This site on an HTH arsR-type domain-containing protein posed a mixed chemical problem: a binder had to cover nonpolar helical surface while accommodating the charged side chains and polar loops around it.

Target sequence: MVNETDINTDMNQSTKQVAMLAILKALAHPMRLKIIVDLINDEEGAERHCTSFGLTVAKATRSHHFKLLKDVGLISHIDKGNHSLAKLRREELEEEFPGLIRLLKNA

Starting antibody Fv: VH: EVQLVQSGAEVKKPGASVKVSCKASGYTSEYQAIHWVRQAPGQGLEWIGGIVPQLDFIKYRQKFQGRVTMTADTSTSTVYMELSSLRSEDTAVYYCARPDGEGFRELWSNIFAVWGQGTLVTVSS VL: DVQVTQSPSSLSASVGDRVTITCRSSQSLLGSDGKNDLSWYLHKPGKAPQLLIYEASNRASGVPDRFSGSGSGTDFTLTISSLQPEDFATYYCMQSLFFLATFGQGTKVEIK

Here is the predicted structure of the unmutated complex.
Amino acid sequence: MVNETDINTDMNQSTKQVAMLAILKALAHPMRLKIIVDLINDEEGAERHCTSFGLTVAKATRSHHFKLLKDVGLISHIDKGNHSLAKLRREELEEEFPGLIRLLKNA
Amino acid sequence: EVQLVQSGAEVKKPGASVKVSCKASGYTSEYQAIHWVRQAPGQGLEWIGGIVPQLDFIKYRQKFQGRVTMTADTSTSTVYMELSSLRSEDTAVYYCARPDGEGFRELWSNIFAVWGQGTLVTVSS
Amino acid sequence: DVQVTQSPSSLSASVGDRVTITCRSSQSLLGSDGKNDLSWYLHKPGKAPQLLIYEASNRASGVPDRFSGSGSGTDFTLTISSLQPEDFATYYCMQSLFFLATFGQGTKVEIK
């Protein structure tokens, strides 16, 4: 929550609005929401292969969903040898958008 | 590797309009802003405005409000900057630029890590 | 409106010299996360500008370590520890608060 006279916020207000709009647009899809909720309900720091979410779609469709989630800063990629894993940006999201993860936890 | 490729040089008469394109190639995020910056001969760099293509979120420097229009075609990863009612002082090299980086803050920062090659627009009678 | 002013407007230097350029903002660029919305760019005629420093002190990828940035709040410094022939260019600081950007007027670094 931002005080209407507050001039000292972590991110400037316009930047936070852009990020929130992008995140909400990315989450407005059943598969992308499922991926994020699963990551939220995993142990903190969990790293998961994109095939581990039980999605029954073509590989190209799955890759598209993970790209969108990465593009808006919800997940990052972690290289582990020949594998690329997805990890929730939990700390950043908690810092910049307090309460967002709690809201999504049981969605 | 991300590259921004701009349309070619333009010669225009006063009062006309110009539309410059900026096409991203390689891996890109269409939720990151694309900004436009110009440099007139003998002058410094001047920010014109920016657009976040997927959000239709647009901001212009006040000086250009009413003369500039920024649009995007997300299907082709291309943004456009149109400047109308051209004057001789609009003669400049026009650049598009965007942030780049893997961290959350870098995704949303307004740093200009990747630049187009520039488009010379010449306004002469 | 946030204004940024560079000093000096131009300077002459020799290869090997230490060069210092300052940038002053009309309001603080420091966020509560401890990071400043201030970046530095190099620009040569006929080429696109090049990002050197972001968040006041972080060197961009591929930028030589002779370039360093420092400062916080309203006062910032770009330092070139040992000037090389390819460093003769115009340097700009830029603030980027509130999804708006403002460049300083530039500092031209010329060969003596």
């Amino acid at each position: 929550m931002v005080n209407e006279t507050d001039i000292n916020t972590d991110m400037n207000q316009s930047t936070k609005q852009v990020a929130m709009l992008a995140i909400l647009k990315a989450l407005a899809h059943p598969m992308r929401l499922k991926i994020i909720v699963d990551l939220i309900n995993d142990e903190e720091g969990a790293e998961r292969h994109c095939t581990s979410f039980g999605l029954t779609v073509a590989k190209a469709t799955r890759s598209h969903h993970f790209k969108l989630l990465k593009d808006v800063g919800l997940i990052s990629h972690i290289d582990k040898g020949n594998h690329s894993l997805a990890k929730l940006r939990r700390e950043e999201l908690e810092e910049e958008f307090p309460g967002l993860i709690r809201l999504l936890k049981n969605a | 590797e991300v590259q921004l490729v701009q349309s070619g040089a333009e010669v225009k008469k006063p009062g006309a309009s110009v539309k410059v394109s900026c096409k991203a190639s390689g891996y890109t995020s269409e939720y990151q802003a694309i900004h436009w910056v110009r440099q007139a001969p003998g002058q410094g760099l001047e920010w014109i405005g920016g657009i976040v293509p997927q959000l239709d979120f647009i901001k212009y420097r006040q000086k250009f409000q009413g003369r500039v229009t920024m649009t995007a075609d997300t299907s082709t990863s291309t943004v456009y900057m149109e400047l109308s009612s051209l004057r001789s002082e609009d003669t400049a090299v026009y650049y598009c630029a965007r942030p780049d980086g893997e961290g959350f803050r870098e995704l949303w920062s307004n740093i200009f890590a990747v630049w187009g090659q520039g488009t010379l627009v010449t306004v002469s009678s | 409106d946030v204004q940024v002013t560079q000093s000096p407007s131009s300077l002459s230097a020799s290869v090997g010299d230490r060069v210092t350029i300052t940038c002053r903002s009309s309001q603080s660029l420091l966020g509560s996360d401890g990071k400043n919305d201030l970046s530095w760019y190099l620009h040569k005629p006929g080429k696109a500008p090049q990002l050197l420093i972001y968040e006041a002190s972080n060197r961009a990828s591929g930028v030589p370590d002779r370039f360093s940035g420092s400062g916080s709040g309203t006062d910032f410094t770009l330092t070139i520890s040992s000037l090389q022939p390819e460093d003769f260019a115009t340097y700009y600081c830029m603030q980027s608060l509130f999804f708006l950007a403002t460049f300083g007027q530039g500092t031209k670094v010329e060969i003596k």

All structures, and the outcomes judged from their interfaces, were computed rather than measured. The prefixes H: and L: mark the antibody's heavy and light chains, each numbered sequentially; unprefixed residues belong to the target. Each step made one swap in the incumbent, the best design so far.

## Step 1: H:Tyr27Trp

In CDR-H1, H:Tyr27 lay against Lys67 and hydrogen-bonded to Asp71. Tryptophan left predicted binding essentially unchanged, and the incumbent stood. The variant could not be placed reliably, so its contacts were unknown.

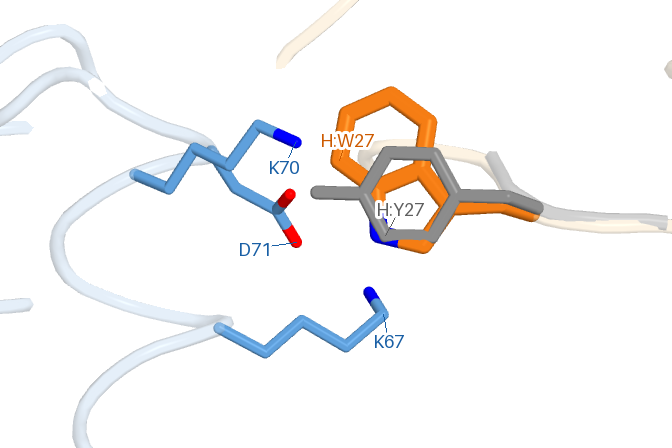
H:Tyr27Trp is overlaid on the earlier pose near Lys67, Lys70 and Asp71, with the old side chain gray, the new one orange and target residues blue. In every panel, a dashed line is a polar contact in that particular model; a bond that most other predictions lack is treated as absent in the text.

## Step 2: H:Leu55Tyr

H:Leu55 in CDR-H2 rested on Leu21 and Ala22. The predicted effect of tyrosine was negative, and leucine stayed. The ring may have been too bulky for this patch, although no dependable pose was available to show it.

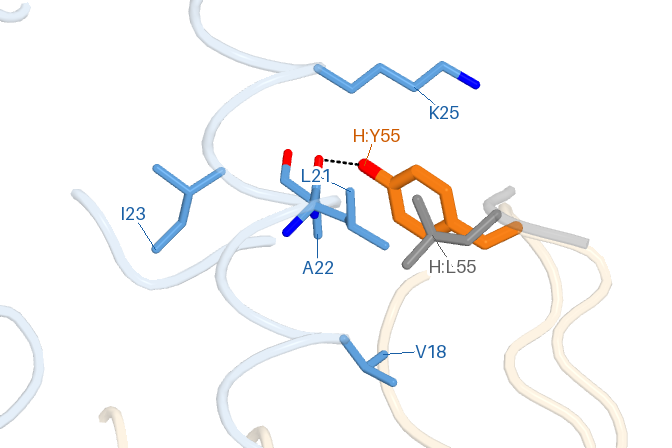
H:Leu55Tyr is shown with Val18, Leu21, Ala22, Ile23 and Lys25.

## Step 3: L:Gly31Gln

L:Gly31 in CDR-L1 had no consistent target contact. Glutamine made little difference to predicted binding and was not kept. It found no partner either, though the pose shifted and H:Arg105 gained a salt bridge to Glu96.

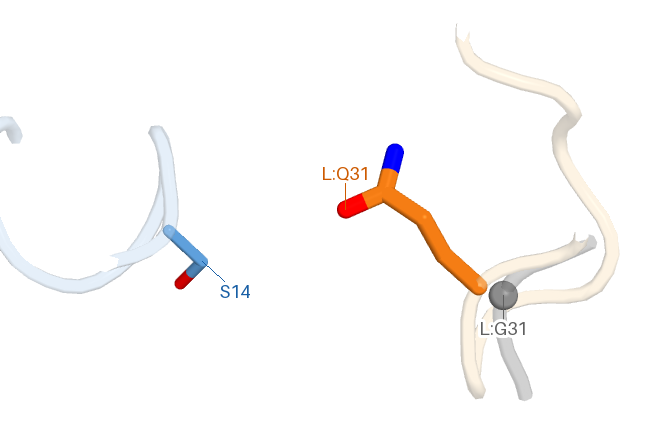
L:Gly31Gln is shown near Ser14.

## Step 4: H:Tyr27Lys

Lysine replaced the tyrosine that touched Lys67 and Asp71. Predicted binding was about the same, so the incumbent remained. Despite its positive charge, lysine formed no stable pair with Asp71, suggesting that contacts from this side chain were dispensable.

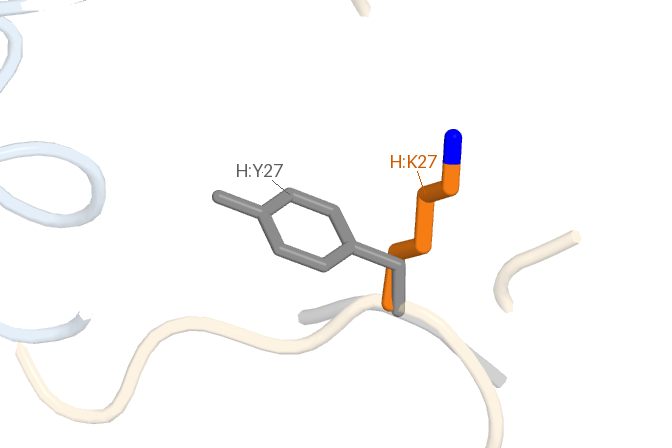
H:Tyr27Lys is shown with no target residue close enough to draw.

## Step 5: L:Ser32Asp

L:Ser32 in CDR-L1 hydrogen-bonded to the backbone and side chain of Asp10. The predicted effect of aspartate was neutral, and serine was retained. Those bonds disappeared, plausibly through charge repulsion, but new heavy-chain contacts with Thr15, Val72 and Glu92 may have compensated.

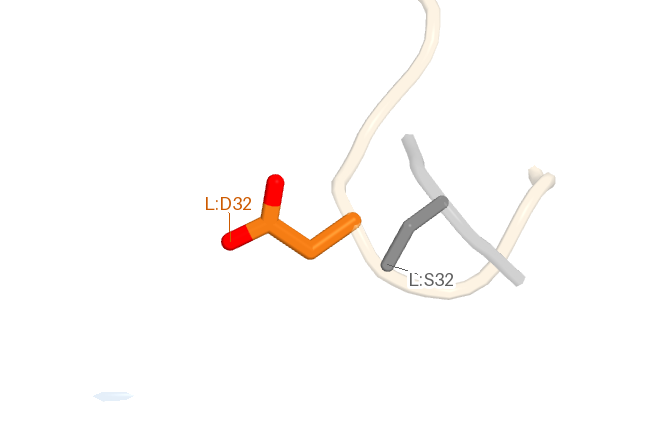
L:Ser32Asp is shown with no target residue in drawing range.

## Step 6: H:Thr28Gln

H:Thr28 in CDR-H1 used its backbone to hydrogen-bond to Lys67. With glutamine, predicted binding held level, and the incumbent stayed. In a shifted pose, the new residue only grazed Lys67 and Asp71; gains elsewhere, including H:Tyr27 against Lys70, perhaps offset the lost bond.

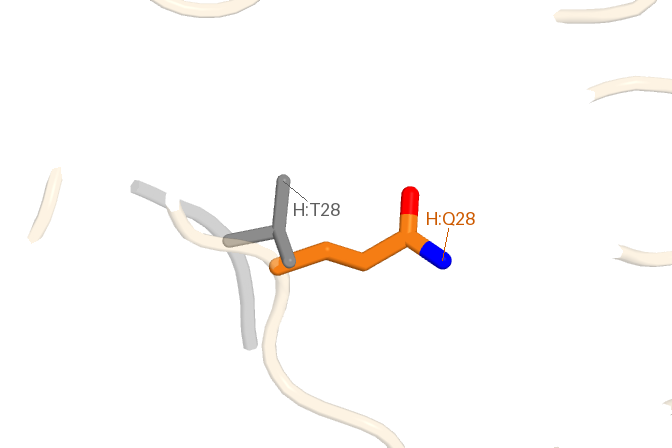
H:Thr28Gln is shown without nearby target residues.

## Step 7: H:Tyr27Gln

This swap exchanged the ring beside Lys67 and Asp71 for a flexible amide. Predicted binding was unchanged, and tyrosine remained. Glutamine made no lasting contact, while hydrogen bonds appeared elsewhere. Together with tryptophan and lysine, it pointed to a tolerant position.

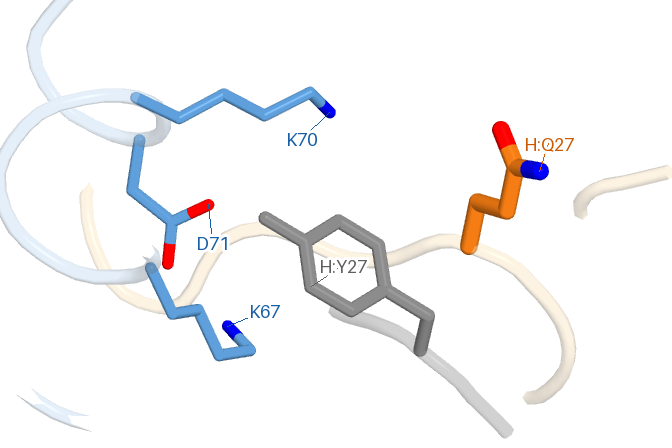
H:Tyr27Gln is shown with Lys67, Lys70 and Asp71.

## Step 8: H:Gln54Gly

H:Gln54 in CDR-H2 hydrogen-bonded to Lys25 through its backbone. Glycine improved predicted binding, and this variant became the incumbent. The backbone bond survived. New hydrogen bonds joined H:Lys59 to Gln13, the H:Phe104 backbone to Glu92, and H:Trp108 to the Val72 backbone, while H:Phe104 left Arg89. Most of these changes also accompanied neutral swaps, so they explained little alone. Glycine's conformational freedom may have let the loop settle more comfortably.

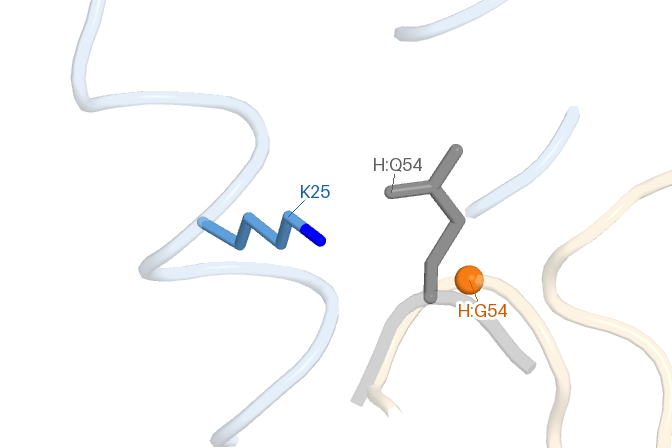
H:Gln54Gly is shown beside Lys25.

## Step 9: H:Leu107Pro

H:Leu107 in CDR-H3 made only glancing contact with Lys70, Asp71 and Gly73. Proline sharply reduced predicted binding and was discarded. No trustworthy pose emerged. Because proline restricts the backbone and lacks an amide hydrogen, it may have distorted the loop carrying H:Phe104 and H:Trp108.

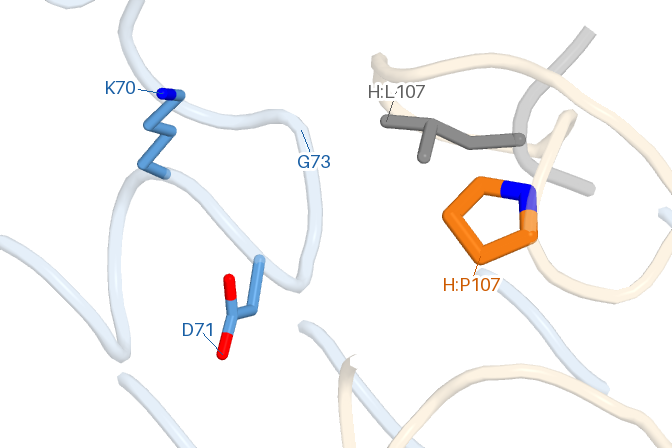
H:Leu107Pro is overlaid on the earlier pose near Lys70, Asp71 and Gly73.

## Step 10: H:Ser29Asn

In the incumbent, H:Ser29 of CDR-H1 simply leaned on Asp71. The predicted effect of asparagine was positive, and the swap was carried forward. Asparagine kept that contact and hydrogen-bonded to the Asp71 backbone, as serine had in the starting design; its longer reach may have made the bond easier to form. The pose also shifted, returning H:Phe104 to Arg89 at the expense of contacts with Gln13 and Ile23.

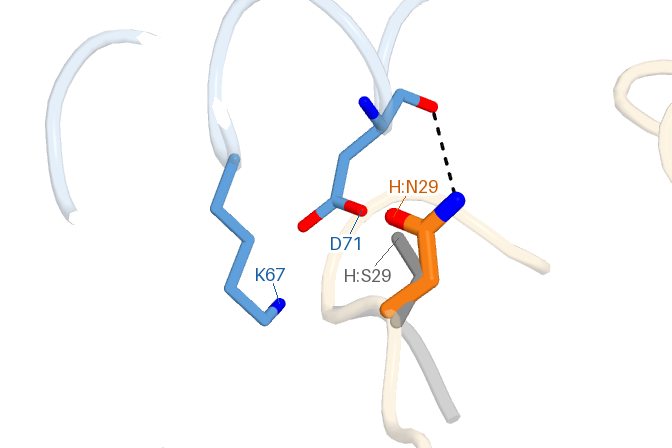
H:Ser29Asn is shown with Lys67 and Asp71.

## Step 11: H:Tyr31Asp

H:Tyr31 in CDR-H1 covered Ala22, Lys25 and Val72. Predicted binding was reduced with aspartate, so tyrosine stayed. Aspartate still touched Ala22 and Val72 and formed a salt bridge with Lys25. That pairing probably could not repay the cost of losing the ring and partly burying a charge against nonpolar residues.

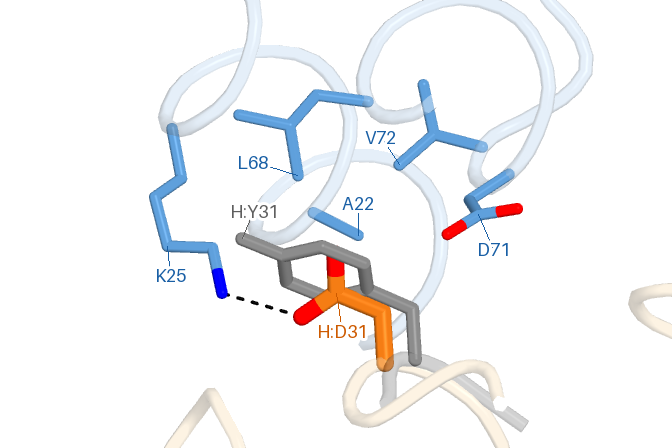
H:Tyr31Asp is shown with Ala22, Lys25, Leu68, Asp71 and Val72.

## Step 12: L:Phe99Asp

L:Phe99 in CDR-L3 only brushed Ser14 and Thr15. Aspartate greatly improved predicted binding, giving a new incumbent. It hydrogen-bonded to both the backbone and side chain of Ser14. Elsewhere, H:Phe57 gained Ser14 and Gln17, and H:Glu102 traded its backbone bond to Arg89 for a salt bridge, while H:Tyr31 left Ala22 and H:Phe104 left Arg89. A compact carboxylate likely suited the hydrogen-bond donors near the start of this helix far better than an underused phenyl ring.

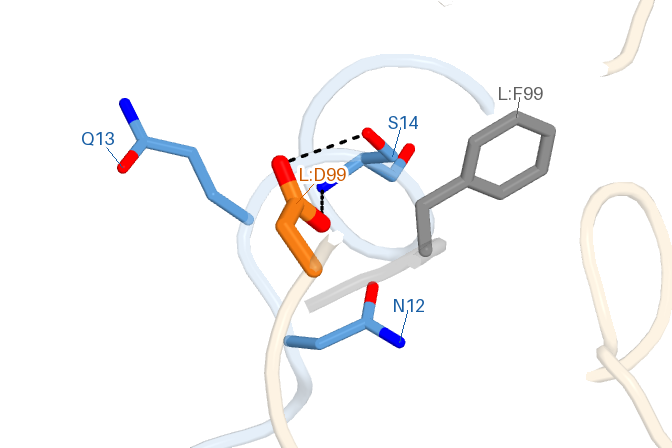
L:Phe99Asp is shown with Asn12, Gln13 and Ser14.

## Step 13: L:Leu100Pro

L:Leu100 in CDR-L3 had no persistent partner on the target. Proline left predicted binding unchanged and was not adopted. It too stayed out of contact, which may explain the tolerance. Gains elsewhere at Asn12, Ser14 and Leu21 brought no clear advantage.

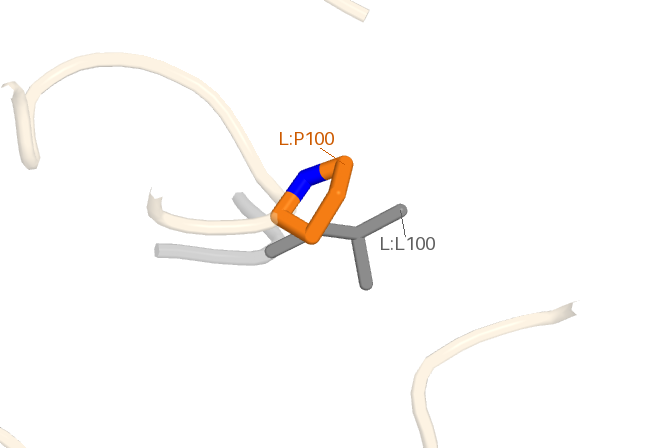
L:Leu100Pro is shown with no target residue near enough to draw.

## Step 14: H:Asn29Tyr

H:Asn29 sat against Asp71 and hydrogen-bonded to its backbone. Tyrosine had a negative predicted effect, and asparagine was retained. The ring lay on Asp71 and Val72, but the hydrogen bond vanished, as did that between H:Thr28 and Lys67. Added bulk apparently could not replace these polar anchors.

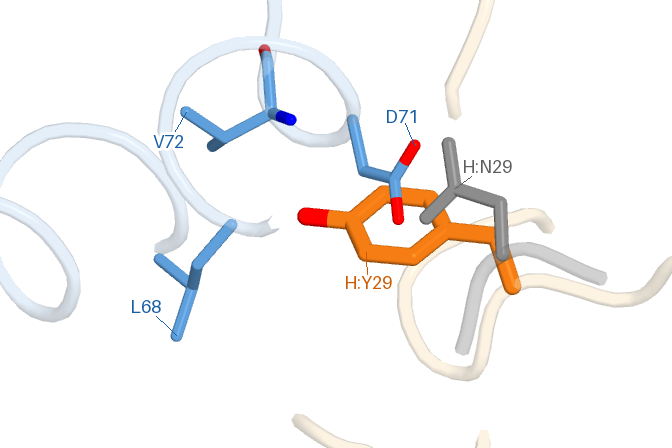
H:Asn29Tyr is shown with Leu68, Asp71 and Val72.

## Step 15: H:Arg105Phe

H:Arg105 in CDR-H3 lay along Glu92 and Glu96 and formed salt bridges with Glu95 and Glu96. Predicted binding was greatly reduced by phenylalanine, and the swap was dropped. The ring touched only Glu92, and H:Glu102 also lost its salt bridge to Arg89. Leaving the acidic cluster without a positive partner was the likely cause.

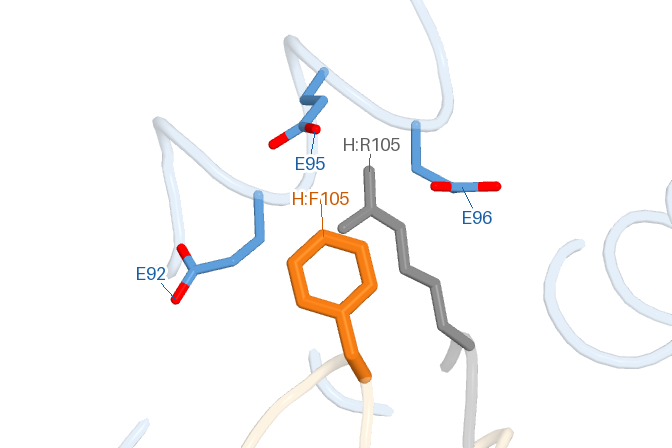
H:Arg105Phe is shown with Glu92, Glu95 and Glu96.

## Step 16: H:Gly103Asp

H:Gly103 in CDR-H3 skimmed Val72, Gly73 and Arg89. The predicted effect of aspartate was neutral, so glycine remained. Aspartate rested on Arg89 but approached the like-charged Glu92, and H:Arg105 lost its salt bridge to Glu96. Gains and penalties may have cancelled.

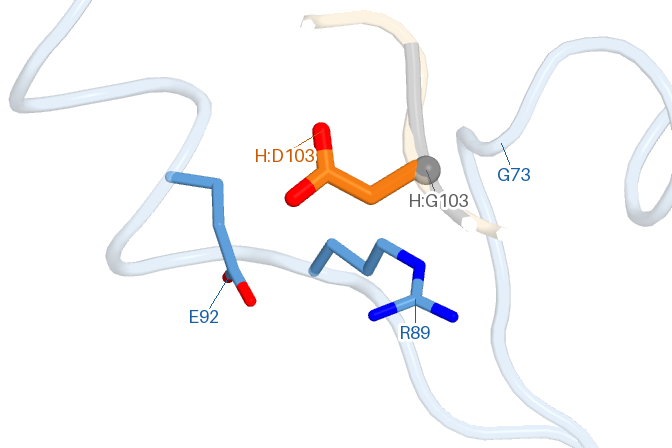
H:Gly103Asp is shown with Gly73, Arg89 and Glu92.

## Final design and target preferences

The best design carried H:Ser29Asn, H:Gln54Gly and L:Phe99Asp. Its predicted binding was greatly improved over the start, and its interface was modelled with confidence.

Final sequence: VH: EVQLVQSGAEVKKPGASVKVSCKASGYTNEYQAIHWVRQAPGQGLEWIGGIVPGLDFIKYRQKFQGRVTMTADTSTSTVYMELSSLRSEDTAVYYCARPDGEGFRELWSNIFAVWGQGTLVTVSS VL: DVQVTQSPSSLSASVGDRVTITCRSSQSLLGSDGKNDLSWYLHKPGKAPQLLIYEASNRASGVPDRFSGSGSGTDFTLTISSLQPEDFATYYCMQSLFDLATFGQGTKVEIK

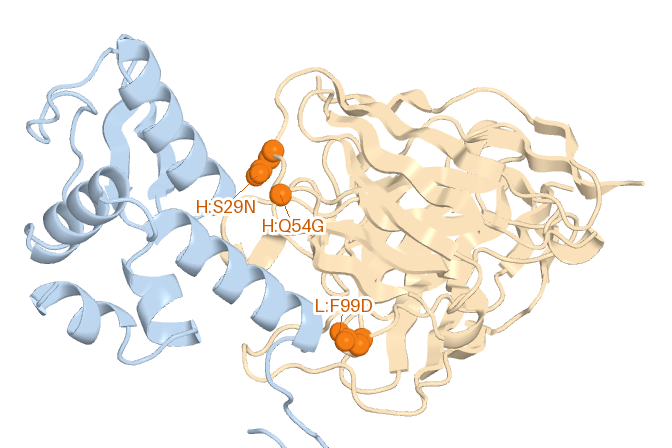
The final complex is shown with the target pale blue, the binder pale orange and side chains that differ from the start as orange spheres.

The predictions favored a nonpolar core. H:Leu55 covered Val18, Leu21 and Ala22; H:Tyr31 met Lys25, Leu68 and Val72; and H:Leu107 touched Val18 and Val72. H:Phe57 and H:Trp108 also gathered around Val18, while H:Phe104 reached a patch including Ile23, Leu93 and Phe97, although these three aromatics were never varied.

Around that core, the predictions favored matched polar groups: a positive H:Arg105 facing Glu95 and Glu96, a compact acceptor such as L:Asp99 at Ser14, and a small amide such as H:Asn29 at the Asp71 backbone. H:Gly54 sufficed where only the backbone engaged Lys25, and H:Tyr27 tolerated every replacement tried. They disfavored bulky rings in place of H:Asn29 or H:Leu55, a carboxylate in place of H:Tyr31, proline in place of H:Leu107, and an uncharged ring in place of H:Arg105.